# Side-chain changes in a minibinder against a family 43 glycosylhydrolase

The starting design was a 94-residue minibinder that laid a strand and a helix against a family 43 glycosylhydrolase from Bacteroidota.

Target sequence: MVPEYPWEGKCVEAPSVVQFGEWMYMFYAGAYNNNPQQIGVAKSKDGIHWEKMSNKPFLSNGDRDTWNYCESGHPHIFRAPGGKTFLFFQGNDDYGKSWLLSNKRVWWHEGIPSLRK

Starting design: GAFRLEFEPPKPDDPDTLFSMKIKPIEAKGLKKDLEKSIDKKTGNPVVDVPVKNMTEDELKKVLDEAFKLTGMDKLLGADVMKSMALPLLLSKQ

In silico complex, binder last:
């Protein structure tokens, strides 16, 4: 899978994949030349051909003074007992001086993942 | 080097979050050999300062395991994911 949109920069990396129904969903990090990473999502039925689900990040960097203002990357999708899914990620709000490892719940609406209930 | 691990437990009445952690470089001078839990005065969160200098991957895994056990975070959902994400950071930033 290759970068297509400006926020993805020159490469797409660090994928994590989960299957729901007939589809696989890949959460991936995109970044351009020293720019902070953000996370996108793509889907596939065969694990080989991937269709990005949006031209915008799935998880974008937060507002100034938030934990992920400077970076949101290294996605890891976690399926908890009972079926809840959580997206784990690495971010920072201090230009790389520290690292926050955090998570957000992923909700599924008719096969479409979302950070909103 | 050395790192400060600050753990933010999940909120008790919020089923849609798991715990998080912050990793910050610190000076290794004065660090005790045995890991100790402390509490950040501003946040109330558990903190463990861990040495990382000249450690193998296996040694760092053991240090992370002990830090999680000291804070009770080893028993929470997502603990193994968090360790797997933290370990490469600590290795790369020794």
């Amino acid at each position: 899978m290759v970068p297509e949109y400006p926020w993805e920069g020159k490469c797409v990396e660090a994928p994590s994949v989960v299957q729901f129904g007939e589809w696989m969903y890949m959460f991936y990090a995109g970044a351009y030349n020293n720019n902070p990473q953000q996370i996108g999502v793509a889907k596939s039925k065969d694990g080989i051909h991937w269709e990005k689900m949006s031209n915008k990040p799935f998880l974008s960097n937060g507002d100034r003074d938030t934990w992920n203002y400077c970076e949101s990357g290294h996605p890891h999708i976690f399926r908890a007992p009972g079926g809840k899914t959580f997206l784990f990620f690495q971010g920072n709000d201090d230009y790389g001086k520290s690292w926050l490892l955090s998570n957000k719940r992923v909700w599924w609406h008719e096969g479409i993942p979302s950070l909103r209930k | 080097g050395a790192f400060r691990l600050e753990f933010e437990p999940p909120k008790p009445d919020d089923p849609d979050t798991l715990f998080s952690m912050k990793i910050k470089p610190i000076e290794a001078k004065g660090l005790k050999k045995d890991l100790e839990k402390s509490i950040d005065k501003k946040t109330g969160n558990p903190v463990v300062d861990v040495p990382v200098k000249n450690m193998t991957e296996d040694e760092l895994k053991k240090v992370l395991d002990e830090a999680f056990k000291l804070t009770g975070m080893d028993k929470l959902l997502g603990a193994d994911v968090m360790k797997s994400m933290a370990l490469p950071l600590l290795l790369s930033k020794q």

All structures and outcomes here are a model's predictions, unverified by experiment.

The binder's second strand paired with a target strand through backbone hydrogen bonds, M21 to target L101 and I23 to target W99. From its second helix, V81, M82 and M85 covered a largely hydrophobic patch around target F88. In a binder loop, L18 reached the same patch and D16 formed a salt bridge with target R105.

## P25R + G78S

P25R + G78S left predicted binding about the same. On the strand, R25 made a backbone hydrogen bond to target K97, which proline had only grazed, and loop residue S78 settled against target F78 and F88. Binder L18 and I23 lost some packing, perhaps offsetting this. The starting design remained the current lead.

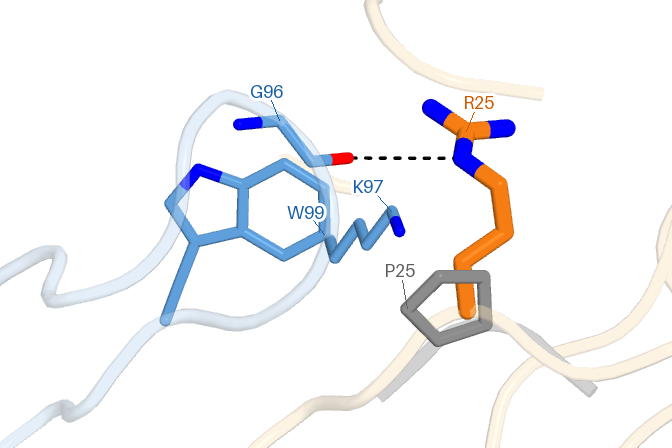
P25R beside target G96, K97 and W99, with the old side chain gray, the new one orange and target residues blue. Here and below, any dashes link polar atoms that lie close in one sampled model; a bond that most other predictions lack is treated as absent in the text.

## D16I + S20I

With D16I + S20I, predicted binding was weaker. I16 exchanged the salt bridge and packing at target R105 and W107 for contact with K104 and a backbone bond to R105. I20 added contact with target L100. Removing an acid beside an arginine may have hurt, but neither change was tested alone.

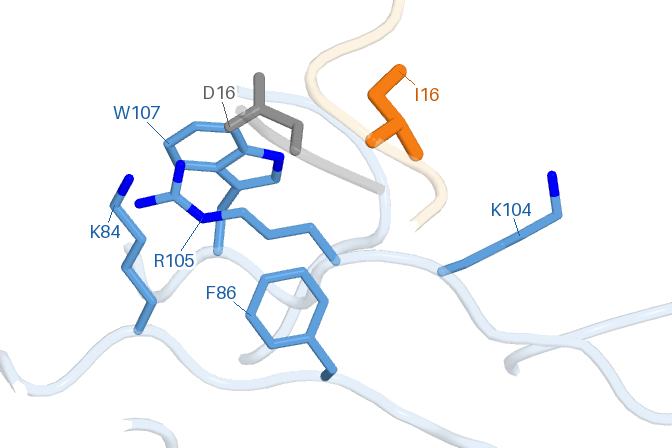
D16I among target K84, F86, K104, R105 and W107.

## M21I + P88N

M21I + P88N gave a predicted gain and became the current lead. I21 kept the backbone bond to target L101 but lost methionine's packing there, while binder S20 gained a hydrogen bond to target S102. Binder position 88 had no consistent target contact either way. Isoleucine suits strands and proline disrupts helices, so either change may have steadied the binder's fold.

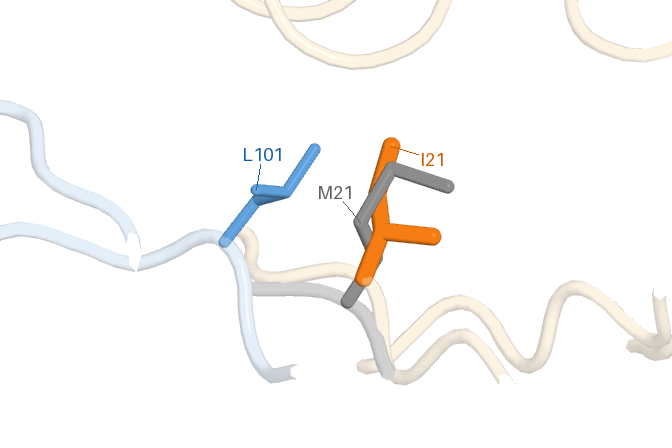
M21I next to target L101.

## D16E + M85I

D16E + M85I was predicted to be tolerated, without benefit, and was not kept. E16 preserved the salt bridge to target R105 but left W107. In the helix, I85 still met target F88 and L101 but no longer F89. Retaining the charge and the hydrophobic cover apparently sufficed.

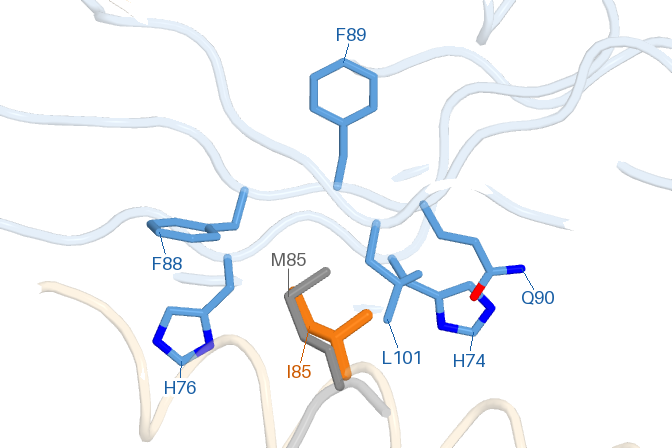
M85I facing target H74, H76, F88, F89, Q90 and L101.

## A86I + K93R

Predicted binding was essentially unchanged by A86I + K93R, so the current lead stood. Both helix positions behaved as before: I86 only brushed target L101, and R93 lay against target W99 as lysine had. New hydrogen bonds from binder D16 and T17 to the target backbone brought no evident benefit.

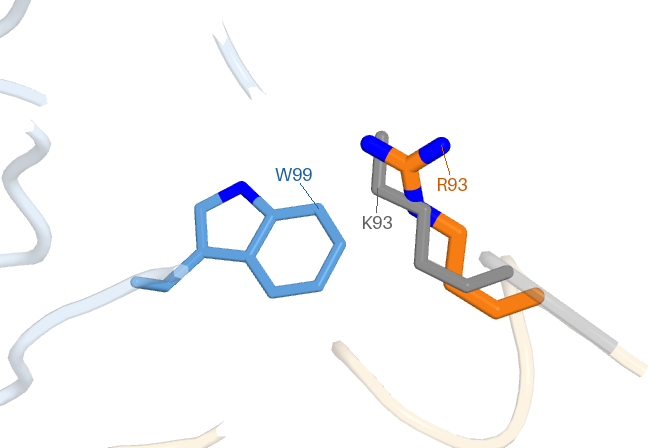
K93R against target W99.

## M85Y + A86F

M85Y + A86F produced a predicted loss. Y85 kept methionine's partners and added hydrogen bonds to the backbone of target H74 and Q90, while F86 reached target L101. However, binder S20, L77 and V81 gave up contacts, suggesting that the bulky rings shifted how the binder sat.

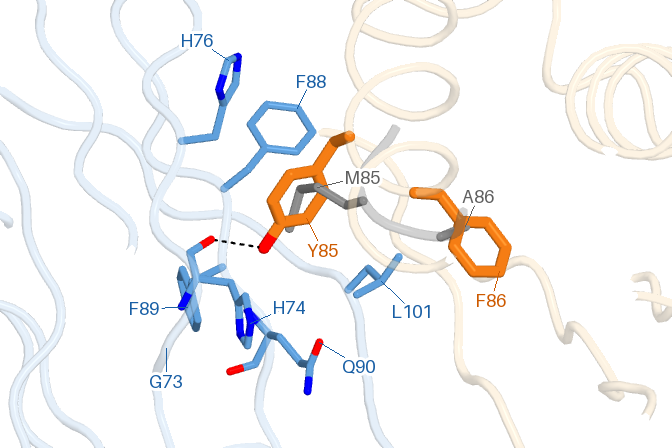
M85Y + A86F with target G73, H74, H76, F88, F89, Q90 and L101.

## D16L + L89I

The D16L + L89I variant was predicted to be damaging. L16 lost target R105 and W107, including the salt bridge, and touched K84 instead. In the helix, I89 retained target Q90 and W99 and added L101, so the loop change seemed the likelier cause.

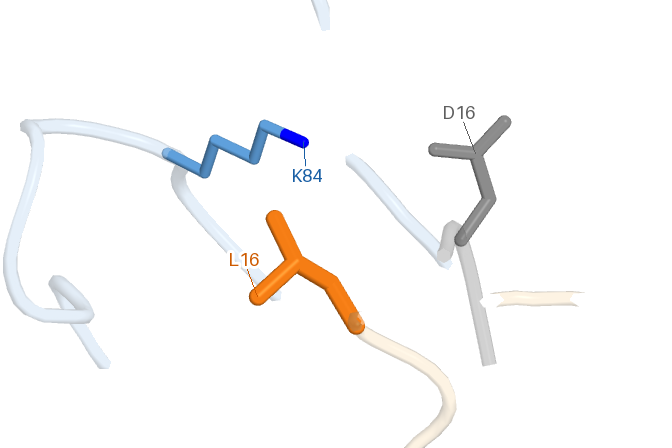
D16L near target K84, with the old binder laid onto the new pose.

## V81T + M82L

V81T + M82L made little difference to predicted binding and was dropped. T81, shaped like valine but more polar, held target H76 and F88 while losing F78. L82 covered target F88 and L101 as methionine had, consistent with one aliphatic side chain standing in for another.

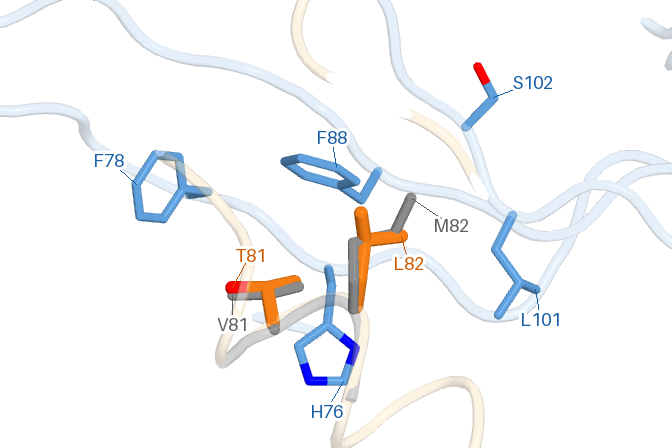
V81T + M82L over target H76, F78, F88, L101 and S102.

## P25V + K93R

P25V + K93R was predicted to be neutral, leaving the current lead in place. V25, which has the backbone NH that proline lacks, bonded to target K97 and rested against K97 and W99. R93 stayed on target W99. Binder D16 traded its salt bridge to target R105 for a backbone bond, so gains and losses may have cancelled.

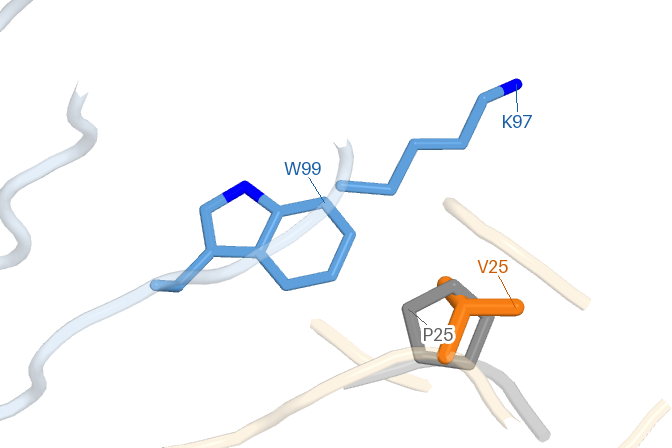
P25V alongside target K97 and W99.

## S20I + I23L

Predicted binding was stronger with S20I + I23L, which became the current lead. I20 stayed against target S102 but lost serine's hydrogen bond and its contact with L100. L23 kept isoleucine's partners, target W99 and L101. Nearby, binder F19 switched its backbone bond from target N103 to S102, binder D16 bonded to N103, and binder F3 reached W99. The strand and loop may have seated better, though neither change could be credited alone.

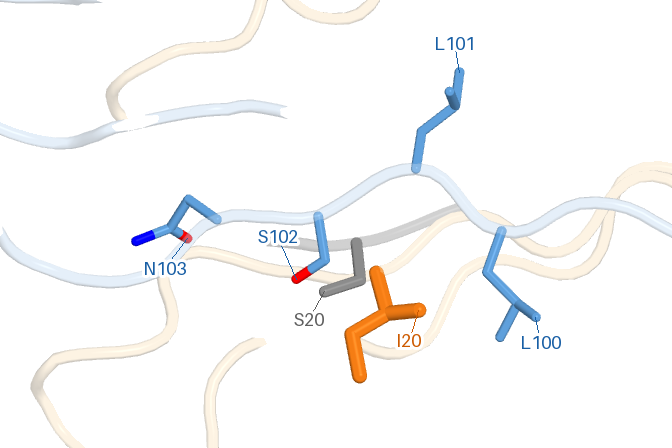
S20I beside target L100, L101, S102 and N103.

## I20N + L77E

I20N + L77E weakened predicted binding. N20 hydrogen-bonded to target S102, but the new backbone bonds of binder D16 and F19 disappeared. Loop residue L77 had nestled against target F78, A80 and F86, whereas E77 hardly engaged that surface, plausibly because a charge suited it poorly.

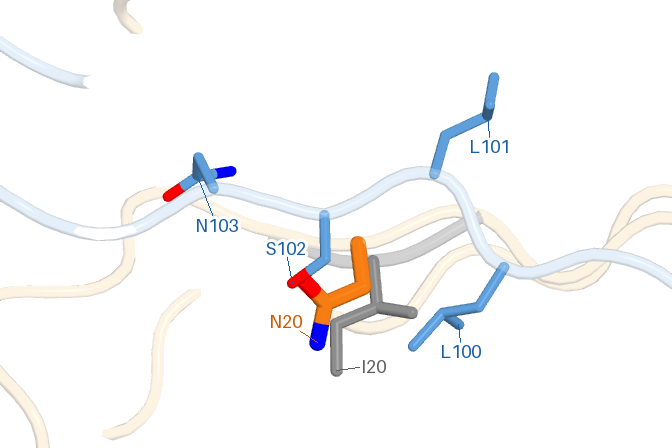
I20N with target L100, L101, S102 and N103.

## I20N + K24I

For I20N + K24I, the result was a predicted loss. N20 again bonded to target S102, and the same backbone bonds of binder D16 and F19 were lost. Further along the strand, I24 only skimmed target S98, where lysine had packed. The repeated pattern cast suspicion on asparagine without isolating it.

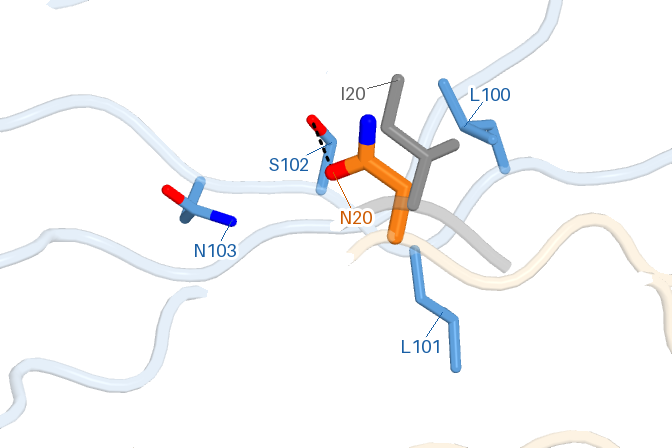
I20N along target L100, L101, S102 and N103.

## K22H + L77Y

K22H + L77Y was predicted to be damaging. On the strand, H22 kept lysine's contact with target L100. Y77 held target F78 but exchanged A80 and F86 for P81, so the ring may have fitted less well than leucine. Binder F3 also came away from target W99.

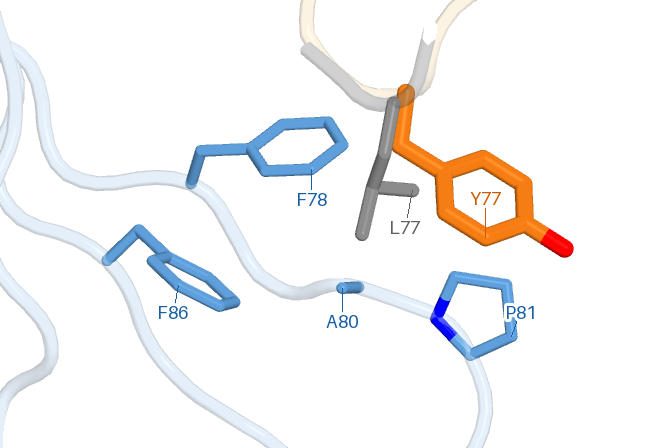
L77Y near target F78, A80, P81 and F86.

## M82Y + L89V

Predicted binding was weaker after M82Y + L89V. Y82 retained methionine's contacts and hydrogen-bonded to target N103, while binder D16 and L18 lost their backbone bonds to that residue, possibly through competition. The shorter V89 kept target W99 but no longer reached Q90.

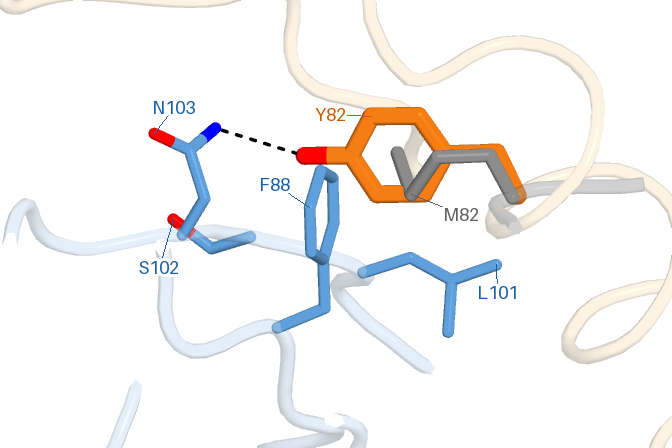
M82Y among target F88, L101, S102 and N103.

## F3E + L18I

F3E + L18I brought a large predicted loss. F3, on the first strand, had lain against target W99, and L18 against target F86, F88 and N103. The variant could not be placed reliably, so its contacts were unknown. Charging an aromatic position or altering the leucine's branching could have disturbed the fold or the interface.

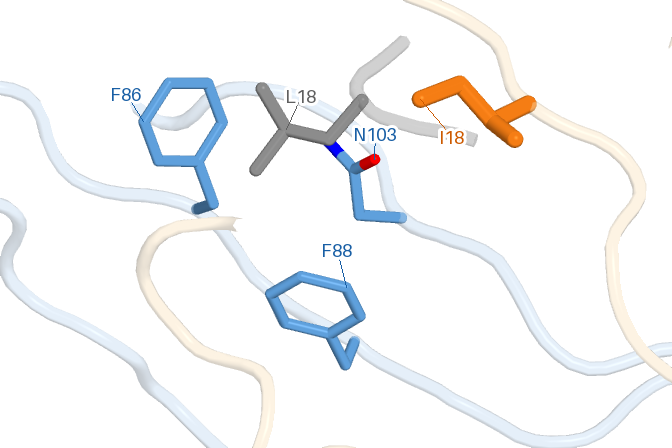
L18I by target F86, F88 and N103, with the variant laid onto the earlier design's pose.

## F19T + K93F

F19T + K93F led to weaker predicted binding. In the loop, T19 made its backbone bond to target N103 rather than S102, while F93 kept lysine's contact with target W99. Binder M82 lost target L101 and S102, hinting at an indirect effect on the helix.

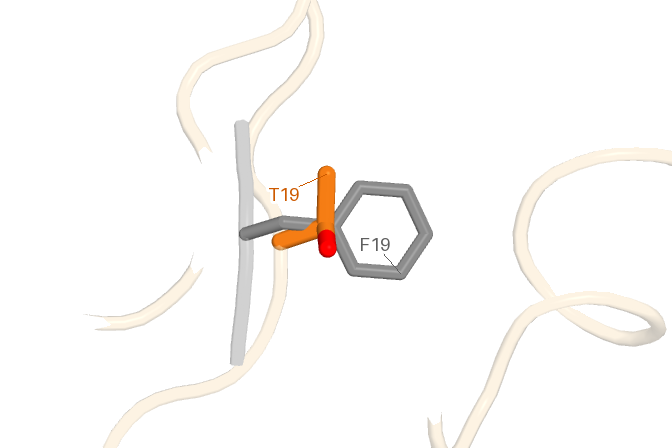
F19T, with no target residue close enough to be drawn.

## D16E + K24E

With D16E + K24E, predicted binding was much weaker. E16 kept the salt bridge to target R105 but lost W107 and the backbone bond to N103. E24 scarcely reached target S98, and binder P25 left target W99. Since D16E had been tolerated earlier, K24E or the altered loop setting may have mattered; the contacts did not clearly explain the size of the loss.

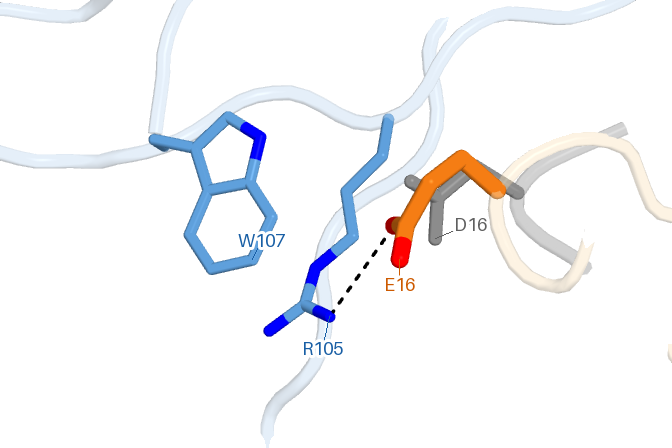
D16E facing target R105 and W107.

## D16E + L23I

D16E + L23I gave a predicted loss. E16 retained the salt bridge and packing at target R105 and W107, but its backbone bond moved from N103 to R105. I23 kept leucine's contacts, yet binder K24 and P25 lost target S98 and W99, suggesting that the strand's end had loosened.

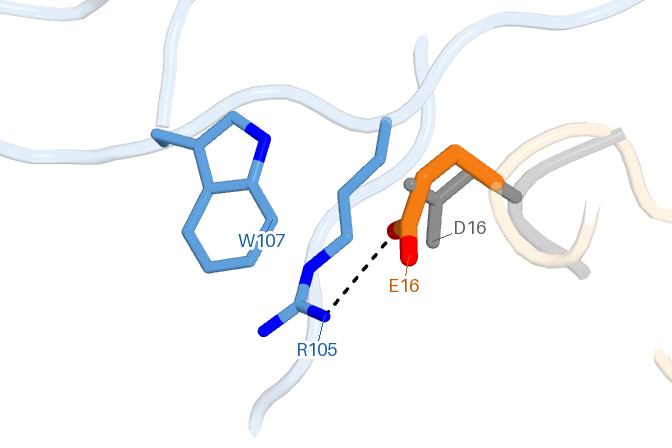
D16E next to target R105 and W107.

## Final design: S20I + M21I + I23L + P88N

The best design carried M21I + P88N and S20I + I23L. Its predicted binding was much stronger than the starting design's, and its interface was modelled with confidence.

Final sequence: GAFRLEFEPPKPDDPDTLFIIKLKPIEAKGLKKDLEKSIDKKTGNPVVDVPVKNMTEDELKKVLDEAFKLTGMDKLLGADVMKSMALNLLLSKQ

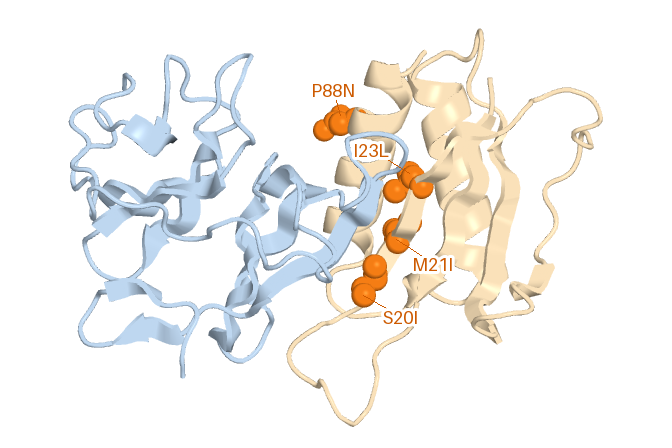
The final complex, with the target pale blue, the binder pale orange and side chains that differ from the start as orange spheres.

## What the predictions favored

The predictions favored a binder strand paired with target W99 and L101, carrying aliphatic I20, I21 and L23, with K24 against target S98. In the preceding loop, they favored D16 beside target R105 and L18 on target F86 and F88. Binder L77, V81, M82 and M85 supplied nonaromatic, hydrophobic cover around target F78 and F88, while binder F3, P25, L89 and K93 gathered around target W99. Modest helix changes such as T81, L82, I85 and R93 were tolerated.

The predictions disfavored variants with hydrophobic residues at binder position 16, asparagine at 20, glutamate at 3, 24 or 77, or tyrosine at 77, 82 or 85, although each came paired with another change. Extra hydrogen bonds did not reliably strengthen predicted binding, particularly when existing contacts were displaced.